Target, a DUF4351 domain-containing protein from Pseudomonadota: MCVGDGINLPDEQRGKQAGWQEGLQKGQQQGRQEGEALLLQRLLTRRFGALSADCVARIRTASSGQLEQWSDRVLDARTLAEVFEQA

Starting minibinder, 82 residues: MDEERRRREAERAELLAMLAILKRIADRFYRRRGDDDGRRIREAADALADQFRRNIERIDPRGYQEYRAAIEEILARVLDLA

A model of the two together, with the target as the first chain:
Amino acid sequence: MCVGDGINLPDEQRGKQAGWQEGLQKGQQQGRQEGEALLLQRLLTRRFGALSADCVARIRTASSGQLEQWSDRVLDARTLAEVFEQA
Amino acid sequence: MDEERRRREAERAELLAMLAILKRIADRFYRRRGDDDGRRIREAADALADQFRRNIERIDPRGYQEYRAAIEEILARVLDLA
């Protein structure tokens, strides 16, 4: 998360309204991604056992689209690798 | 416009996303099984999502944890039955 730069030089006259809206959108998208990642991580752990640190990092940094695609495969995949076959 | 409002909205988005994933998996499970277990799981997922939406303004941090636990319990049942 790269928040806190607070660069308002070109946007000083916009006030804080646009900044708040952008912050809320990023918070909502990050919350969505974090929930999807947490749930997928728990699903995979329950089905396939402990996940490597690399696997956890991959899940945590994936886009919501990727997380949703991988989640769709959990029931049908026979191995952890089969969940990740496509990004 | 404070940090708490943003945190609350992030937590809300987190739960809605988890509920969306739950419903996708429950629906897929029902399409595979087509039996009473599949139907009950889909109904449980839908009911939990509806309960969350009805109570979204009253949920405190402990309530969010309880919703997460309920989601995981339903998914554990899906995985056990699959």
């Amino acid at each position: 998360m790269c928040v806190g730069d607070g660069i308002n030089l070109p946007d000083e006259q916009r006030g804080k309204q646009a900044g708040w809206q952008e912050g809320l959108q990023k918070g909502q998208q990050q919350g969505r991604q974090e929930g999807e990642a947490l749930l997928l991580q728990r699903l995979l752990t329950r089905r396939f056992g402990a996940l490597s640190a690399d696997c956890v990092a991959r899940i945590r940094t994936a886009s919501s689209g990727q997380l949703e695609q991988w989640s769709d495969r959990v029931l049908d995949a026979r191995t952890l690798a089969e969940v990740f076959e496509q990004a | 416009m404070d940090e708490e409002r943003r945190r609350r909205e992030a937590e809300r988005a987190e739960l809605l996303a988890m509920l969306a994933i739950l419903k996708r998996i429950a629906d897929r499970f029902y399409r595979r099984r087509g039996d009473d277990d599949g139907r009950r799981i889909r109904e449980a997922a839908d009911a939990l999502a509806d309960q969350f939406r009805r109570n979204i303004e009253r949920i405190d941090p402990r309530g969010y944890q309880e919703y997460r636990a309920a989601i995981e319990e339903i998914l554990a049942r899906v995985l056990d039955l699959a």

The site is helical, with hydrophobic target residues Leu39, Leu43 and Leu75, glycines at 31 and 35, acidic Glu68, Asp72 and Asp76, and basic Arg46 and Arg47. Binder helices 1 and 3 face it. Below, residues belong to the binder unless assigned to the target. All structures and binding effects are computed, not measured.

The first design combines R32M and L75F. Arg32 forms a salt bridge with target Asp76 and hydrogen-bonds to the target Leu75 backbone; binder Leu75 touches target Leu39 and Leu43. Predicted affinity decreases. Phe75 keeps the same neighbours, but Met32 retains only packing against target Leu75, so lost polar bonds may be responsible.

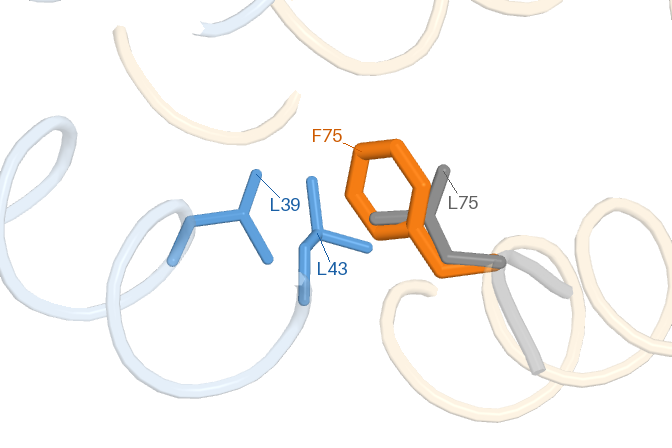
L75F beside target Leu39 and Leu43, with the old side chain gray, the new one orange and target residues blue. Dashes in these pictures mark polar contacts in a single prediction; a bond that most other predictions lack is treated as absent in the text.

M1Y changes a residue without stable contacts, and R24H replaces the salt-bridge partner of target Asp72. The pair is expected to reduce affinity. His24 hydrogen-bonds to that aspartate, probably a poor substitute for a charge pair, and Ile21 loses target Glu68 and Ser71.

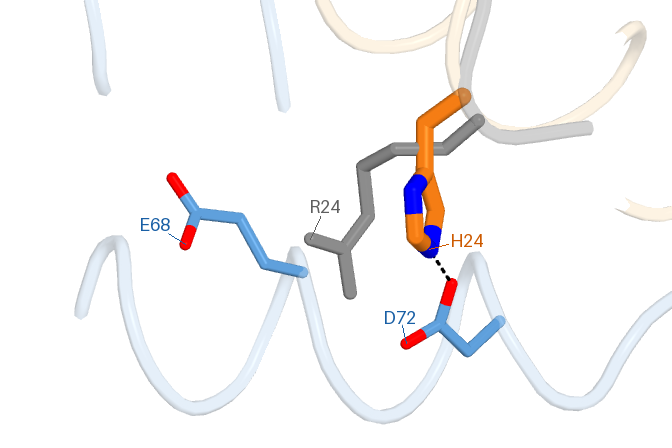
R24H with target Glu68 and Asp72.

M18I and I25V alter Met18, which lies against target Gly35 and Leu39, and Ile25, which meets target Leu43 and Leu75. Predicted affinity increases, and this design becomes the parent sequence. Ile18 contacts target Glu36 and Leu39, Val25 grazes target Ser71 and Leu75, and Leu79 gains target Val74. Compact side chains may let the helices settle closer.

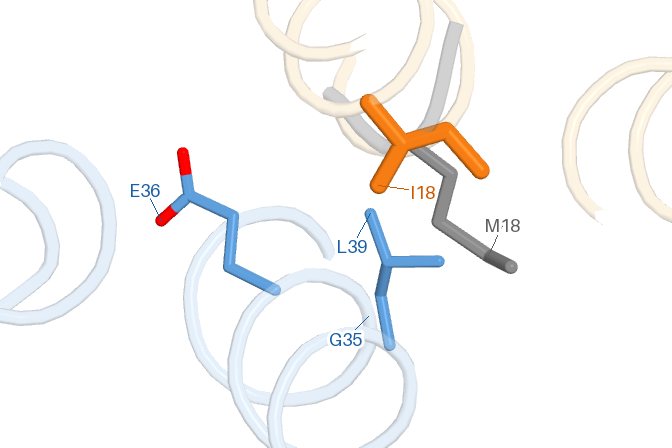
M18I with target Gly35, Glu36 and Leu39.

Next come A20S, R24H and L79V. Ala20 has no regular partner, Arg24 pairs with target Asp72, and Leu79 rests on target Leu43, Arg46 and Val74. Predicted affinity decreases sharply. No reliable binding mode emerges, perhaps because a charge pair and hydrophobic reach are removed together.

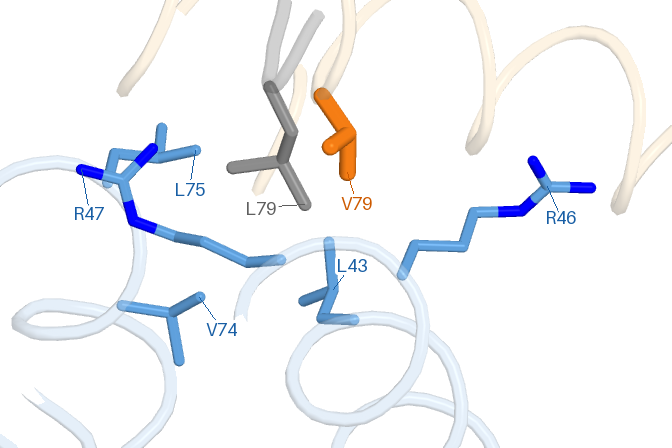
L79V with target Leu43, Arg46 and Val74.

M1L, E9L and A82I affect the periphery, where Met1 touches target Trp20, Glu9 skims target Leu24 and Gln28, and Ala82 skims target Leu75. Predicted affinity is essentially unchanged, so the parent sequence stays. Leu1 loses contact, while Leu9 meets target Leu24 and Ile82 meets target Arg47 and Leu75, without apparent net benefit.

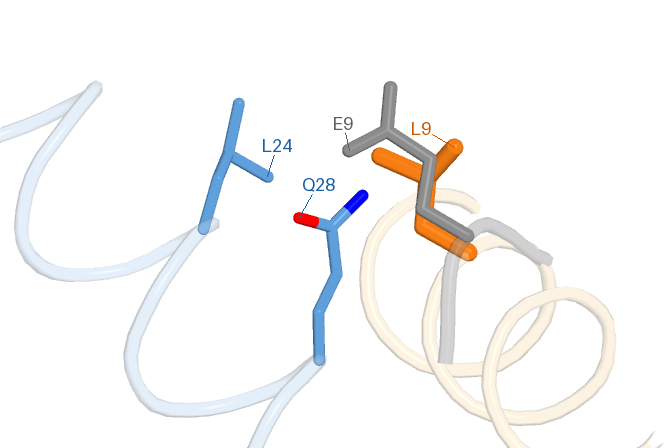
E9L with target Leu24 and Gln28.

D2S, E14Q and R32K replace non-contacting Asp2, Glu14 on target Gly35, and Arg32 opposite target Asp76. Little change in affinity is expected, and the mutations are not kept. Gln14 packs as before and Lys32 preserves the salt bridge, suggesting that either positive side chain serves.

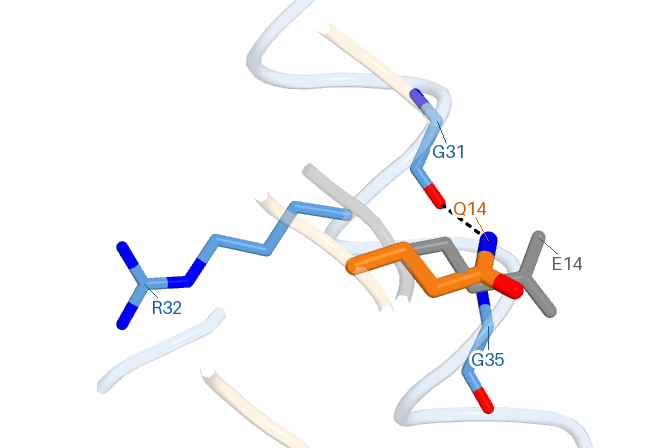
E14Q with target Gly31, Arg32 and Gly35.

R24Q, R28W and F29E involve the arginines paired with target Asp72 and Asp76, respectively, and a phenylalanine on target Leu75. These mutations are expected to reduce affinity greatly. The complex cannot be placed with confidence, plausibly because an acidic patch now faces less positive charge and an added carboxylate.

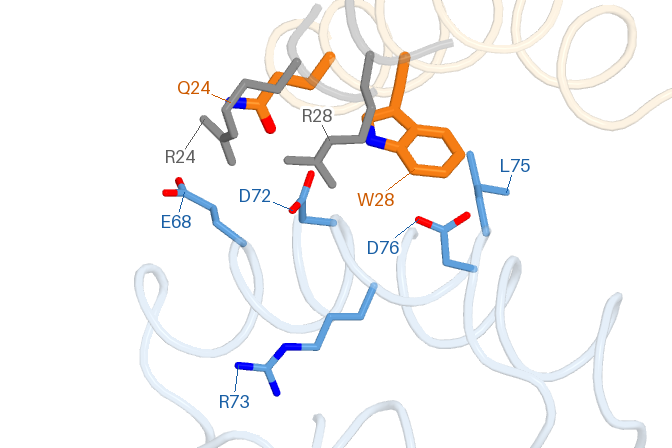
R28W and R24Q with target Glu68, Asp72 and Asp76.

Another design joins R32I, L75F and L79G, at the salt bridge to target Asp76 and the leucines covering target Leu43. Predicted affinity decreases steeply, with no dependable bound structure. Besides the lost charge, glycine removes packing and may destabilize helix 3.

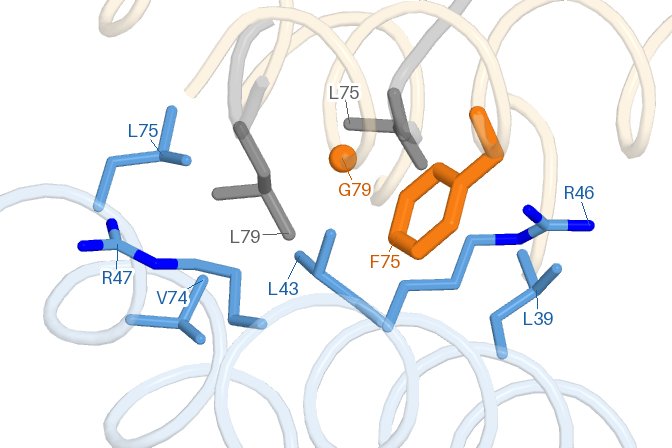
L79G and L75F with target Leu39, Leu43 and Arg46.

In R6H, E9N and L75F, the original Arg6 touches target Leu24, Glu9 lightly contacts target Leu24 and Gln28, and Leu75 sits on target Leu39 and Leu43. Predicted affinity decreases. His6 and Phe75 keep their partners, but Asn9 has none, and Arg24 and Arg28 lose some packing. The larger ring may displace helix 1, although its effect is not isolated.

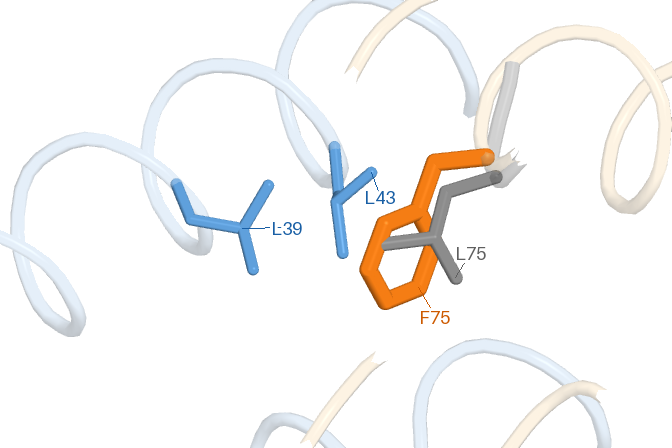
L75F with target Leu39 and Leu43.

A10R, R32L and R68V change Ala10, which brushes target Gly27, Gln28 and Gly31, Arg32, paired with target Asp76, and Arg68, near like-charged target Arg42. The combination is expected to reduce affinity substantially. Arg10 barely reaches the target, Val68 makes no lasting contact, and Leu32 only packs against target Leu75. The missing salt bridge is again a likely cause.

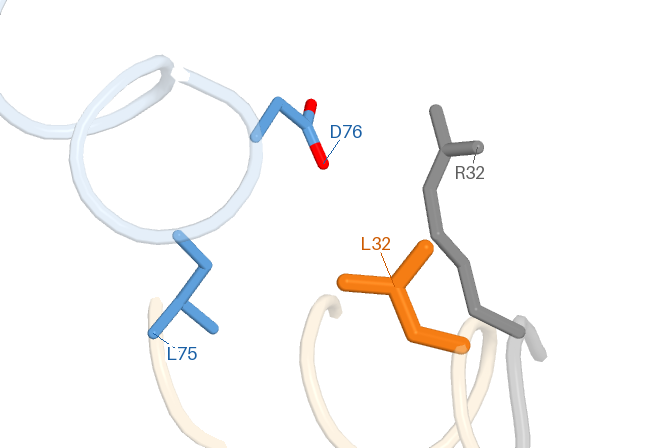
R32L with target Leu75 and Asp76.

R28M, R68K and V78K act on Arg28, bridged to target Asp76, Arg68, near target Arg42, and Val78, at the edge of target Leu75. A large decrease in predicted affinity follows, and the binder's placement becomes uncertain. Met28 cannot pair with aspartate, and Lys78 may bring charge too near a hydrophobic surface.

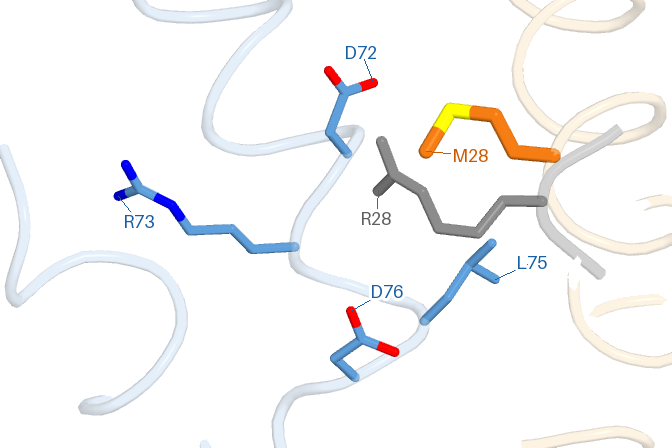
R28M with target Asp72, Leu75 and Asp76.

The next design carries R5E, A10R and A17G. Arg5 grazes target Trp20, Ala10 lies near target Gly27, Gln28 and Gly31, and Ala17 contacts target Arg32 and Glu36. Predicted affinity increases, and the parent sequence takes all three. Glu5 makes no stable contact, but Arg10 now bonds with target Gln30 and Glu34, and Arg24 reaches target Glu68. Since Arg10 lacked these bonds earlier, the small Gly17 may permit a closer approach.

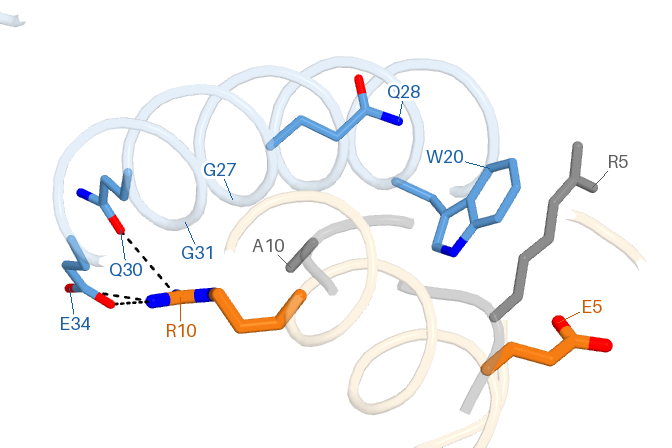
A10R and R5E with target Trp20, Gln30 and Glu34.

R31E, E72S and A82Q replace non-contacting Arg31, Glu72, which forms salt bridges with target Arg42 and Arg46, and Ala82, just touching target Leu75. They are expected to enhance affinity and are carried forward. Glu31 remains out of contact, Ser72 only brushes target Arg46, and Gln82 brushes target Arg47 and Leu75. The contacts do not explain the gain.

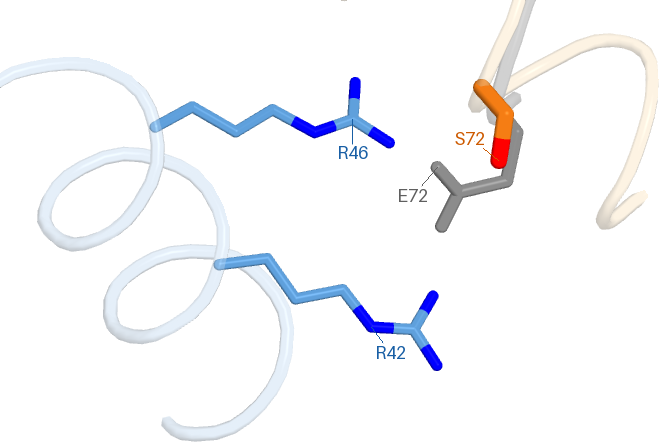
E72S with target Arg42 and Arg46.

A20S and I21V modify Ala20, marginally touching target Arg32 and Glu36, and Ile21, set among target Glu36, Leu39, Glu68 and Ser71. Predicted affinity holds roughly level, leaving the parent sequence in place. Ser20 hydrogen-bonds to target Arg32 while Val21 loses target Glu68, effects that may cancel or simply be small.

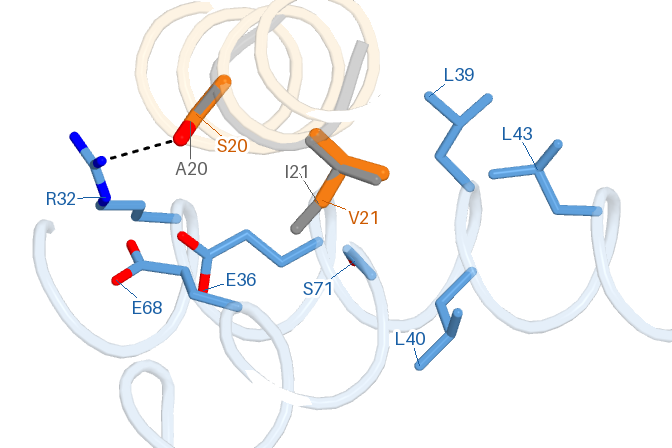
I21V and A20S with target Arg32, Glu36, Leu39 and Glu68.

I21V recurs with I71P and L79F. Ile21 has the same partners, Ile71 skims target Leu39, and Leu79 contacts target Leu43, Arg46 and Arg47. This design is expected to reduce affinity. Pro71 packs against target Leu39 and Phe79 adds target Val74 and Leu75, but Val25 loses target Leu43. Proline may distort helix 3, or the ring may crowd the interface.

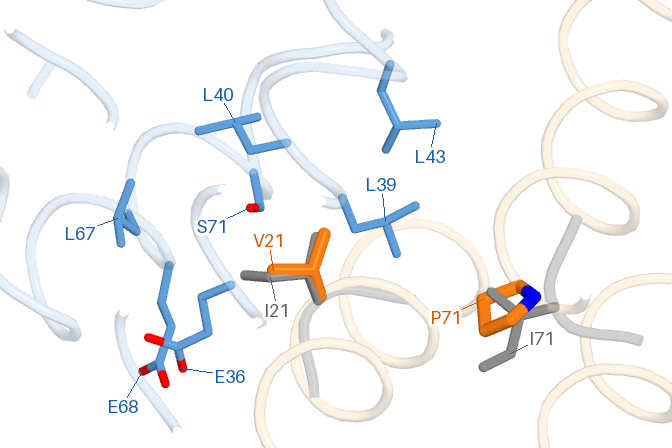
I21V and I71P with target Leu39, Leu43 and Glu68.

I21V, at the same site beside target Leu39, is also paired with A76D, where alanine barely reaches target Arg46. Predicted affinity is about the same, and neither mutation is retained. Val21 again loses target Glu68, and Asp76 forms a salt bridge with target Arg46. As with Glu72, charge pairing here seems to contribute little.

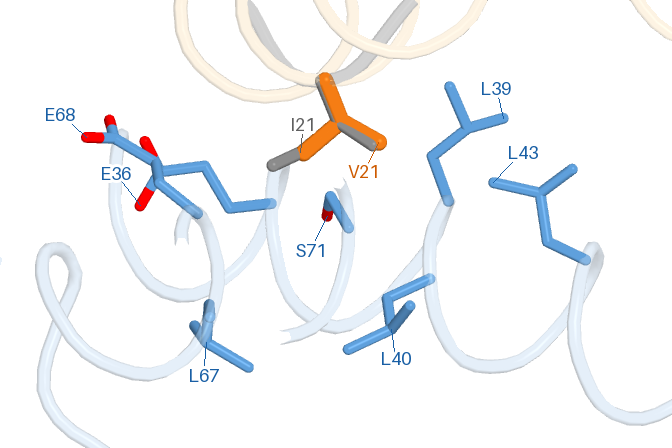
I21V with target Glu36, Leu39, Glu68 and Ser71.

G17W and R32S replace Gly17, close to target Arg32, Gly35 and Glu36, and Arg32, bonded to target Asp76 and the target Leu75 backbone. Predicted affinity decreases markedly. No credible complex forms in the model; tryptophan probably cannot fit between the helices, and serine gives up the charge pair.

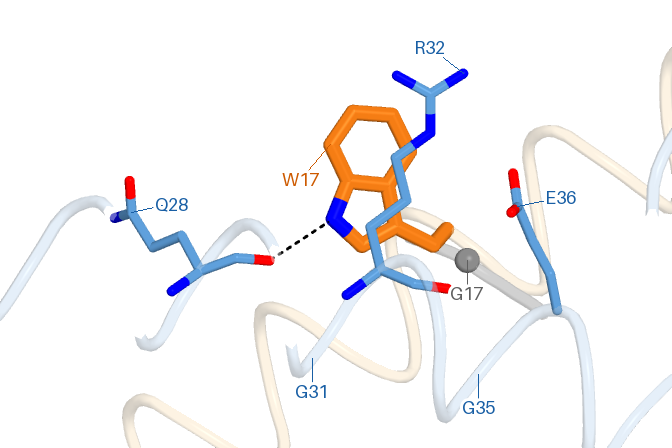
G17W with target Arg32, Gly35 and Glu36.

The best design carries R5E, A10R, A17G, M18I, I25V, R31E, E72S and A82Q. Its predicted affinity is far above that of the start, and its interface is modelled with confidence.

Final sequence: MDEEERRRERERAELLGILAILKRVADRFYERRGDDDGRRIREAADALADQFRRNIERIDPRGYQEYRAAISEILARVLDLQ

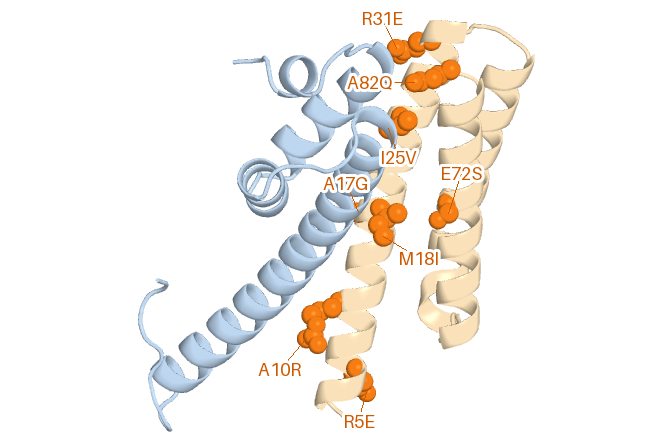
The final complex, with the target pale blue, the binder pale orange and side chains that differ from the start as orange spheres.

The predictions favor positive side chains facing the target's acidic patch: Arg24 for target Glu68 and Asp72, and Arg28 and Arg32 (or Lys32) for target Asp76. They also favor moderate hydrophobic side chains over target Leu39, Leu43 and Leu75, namely Ile18, Ile21 or Val21, Val25, Leu75, Val78 and Leu79, together with Phe29. Small residues at 13 and 17 suit the glycine-bearing target helix, whereas salt bridges to target Arg42 and Arg46 appear dispensable. Because the mutations come in groups, individual contributions remain inferences. On that basis, the predictions argue against removing the charge at 24, 28 or 32, placing bulky rings at 17 or 75, shrinking Leu79, introducing proline into helix 3, or putting charge at 29 or 78.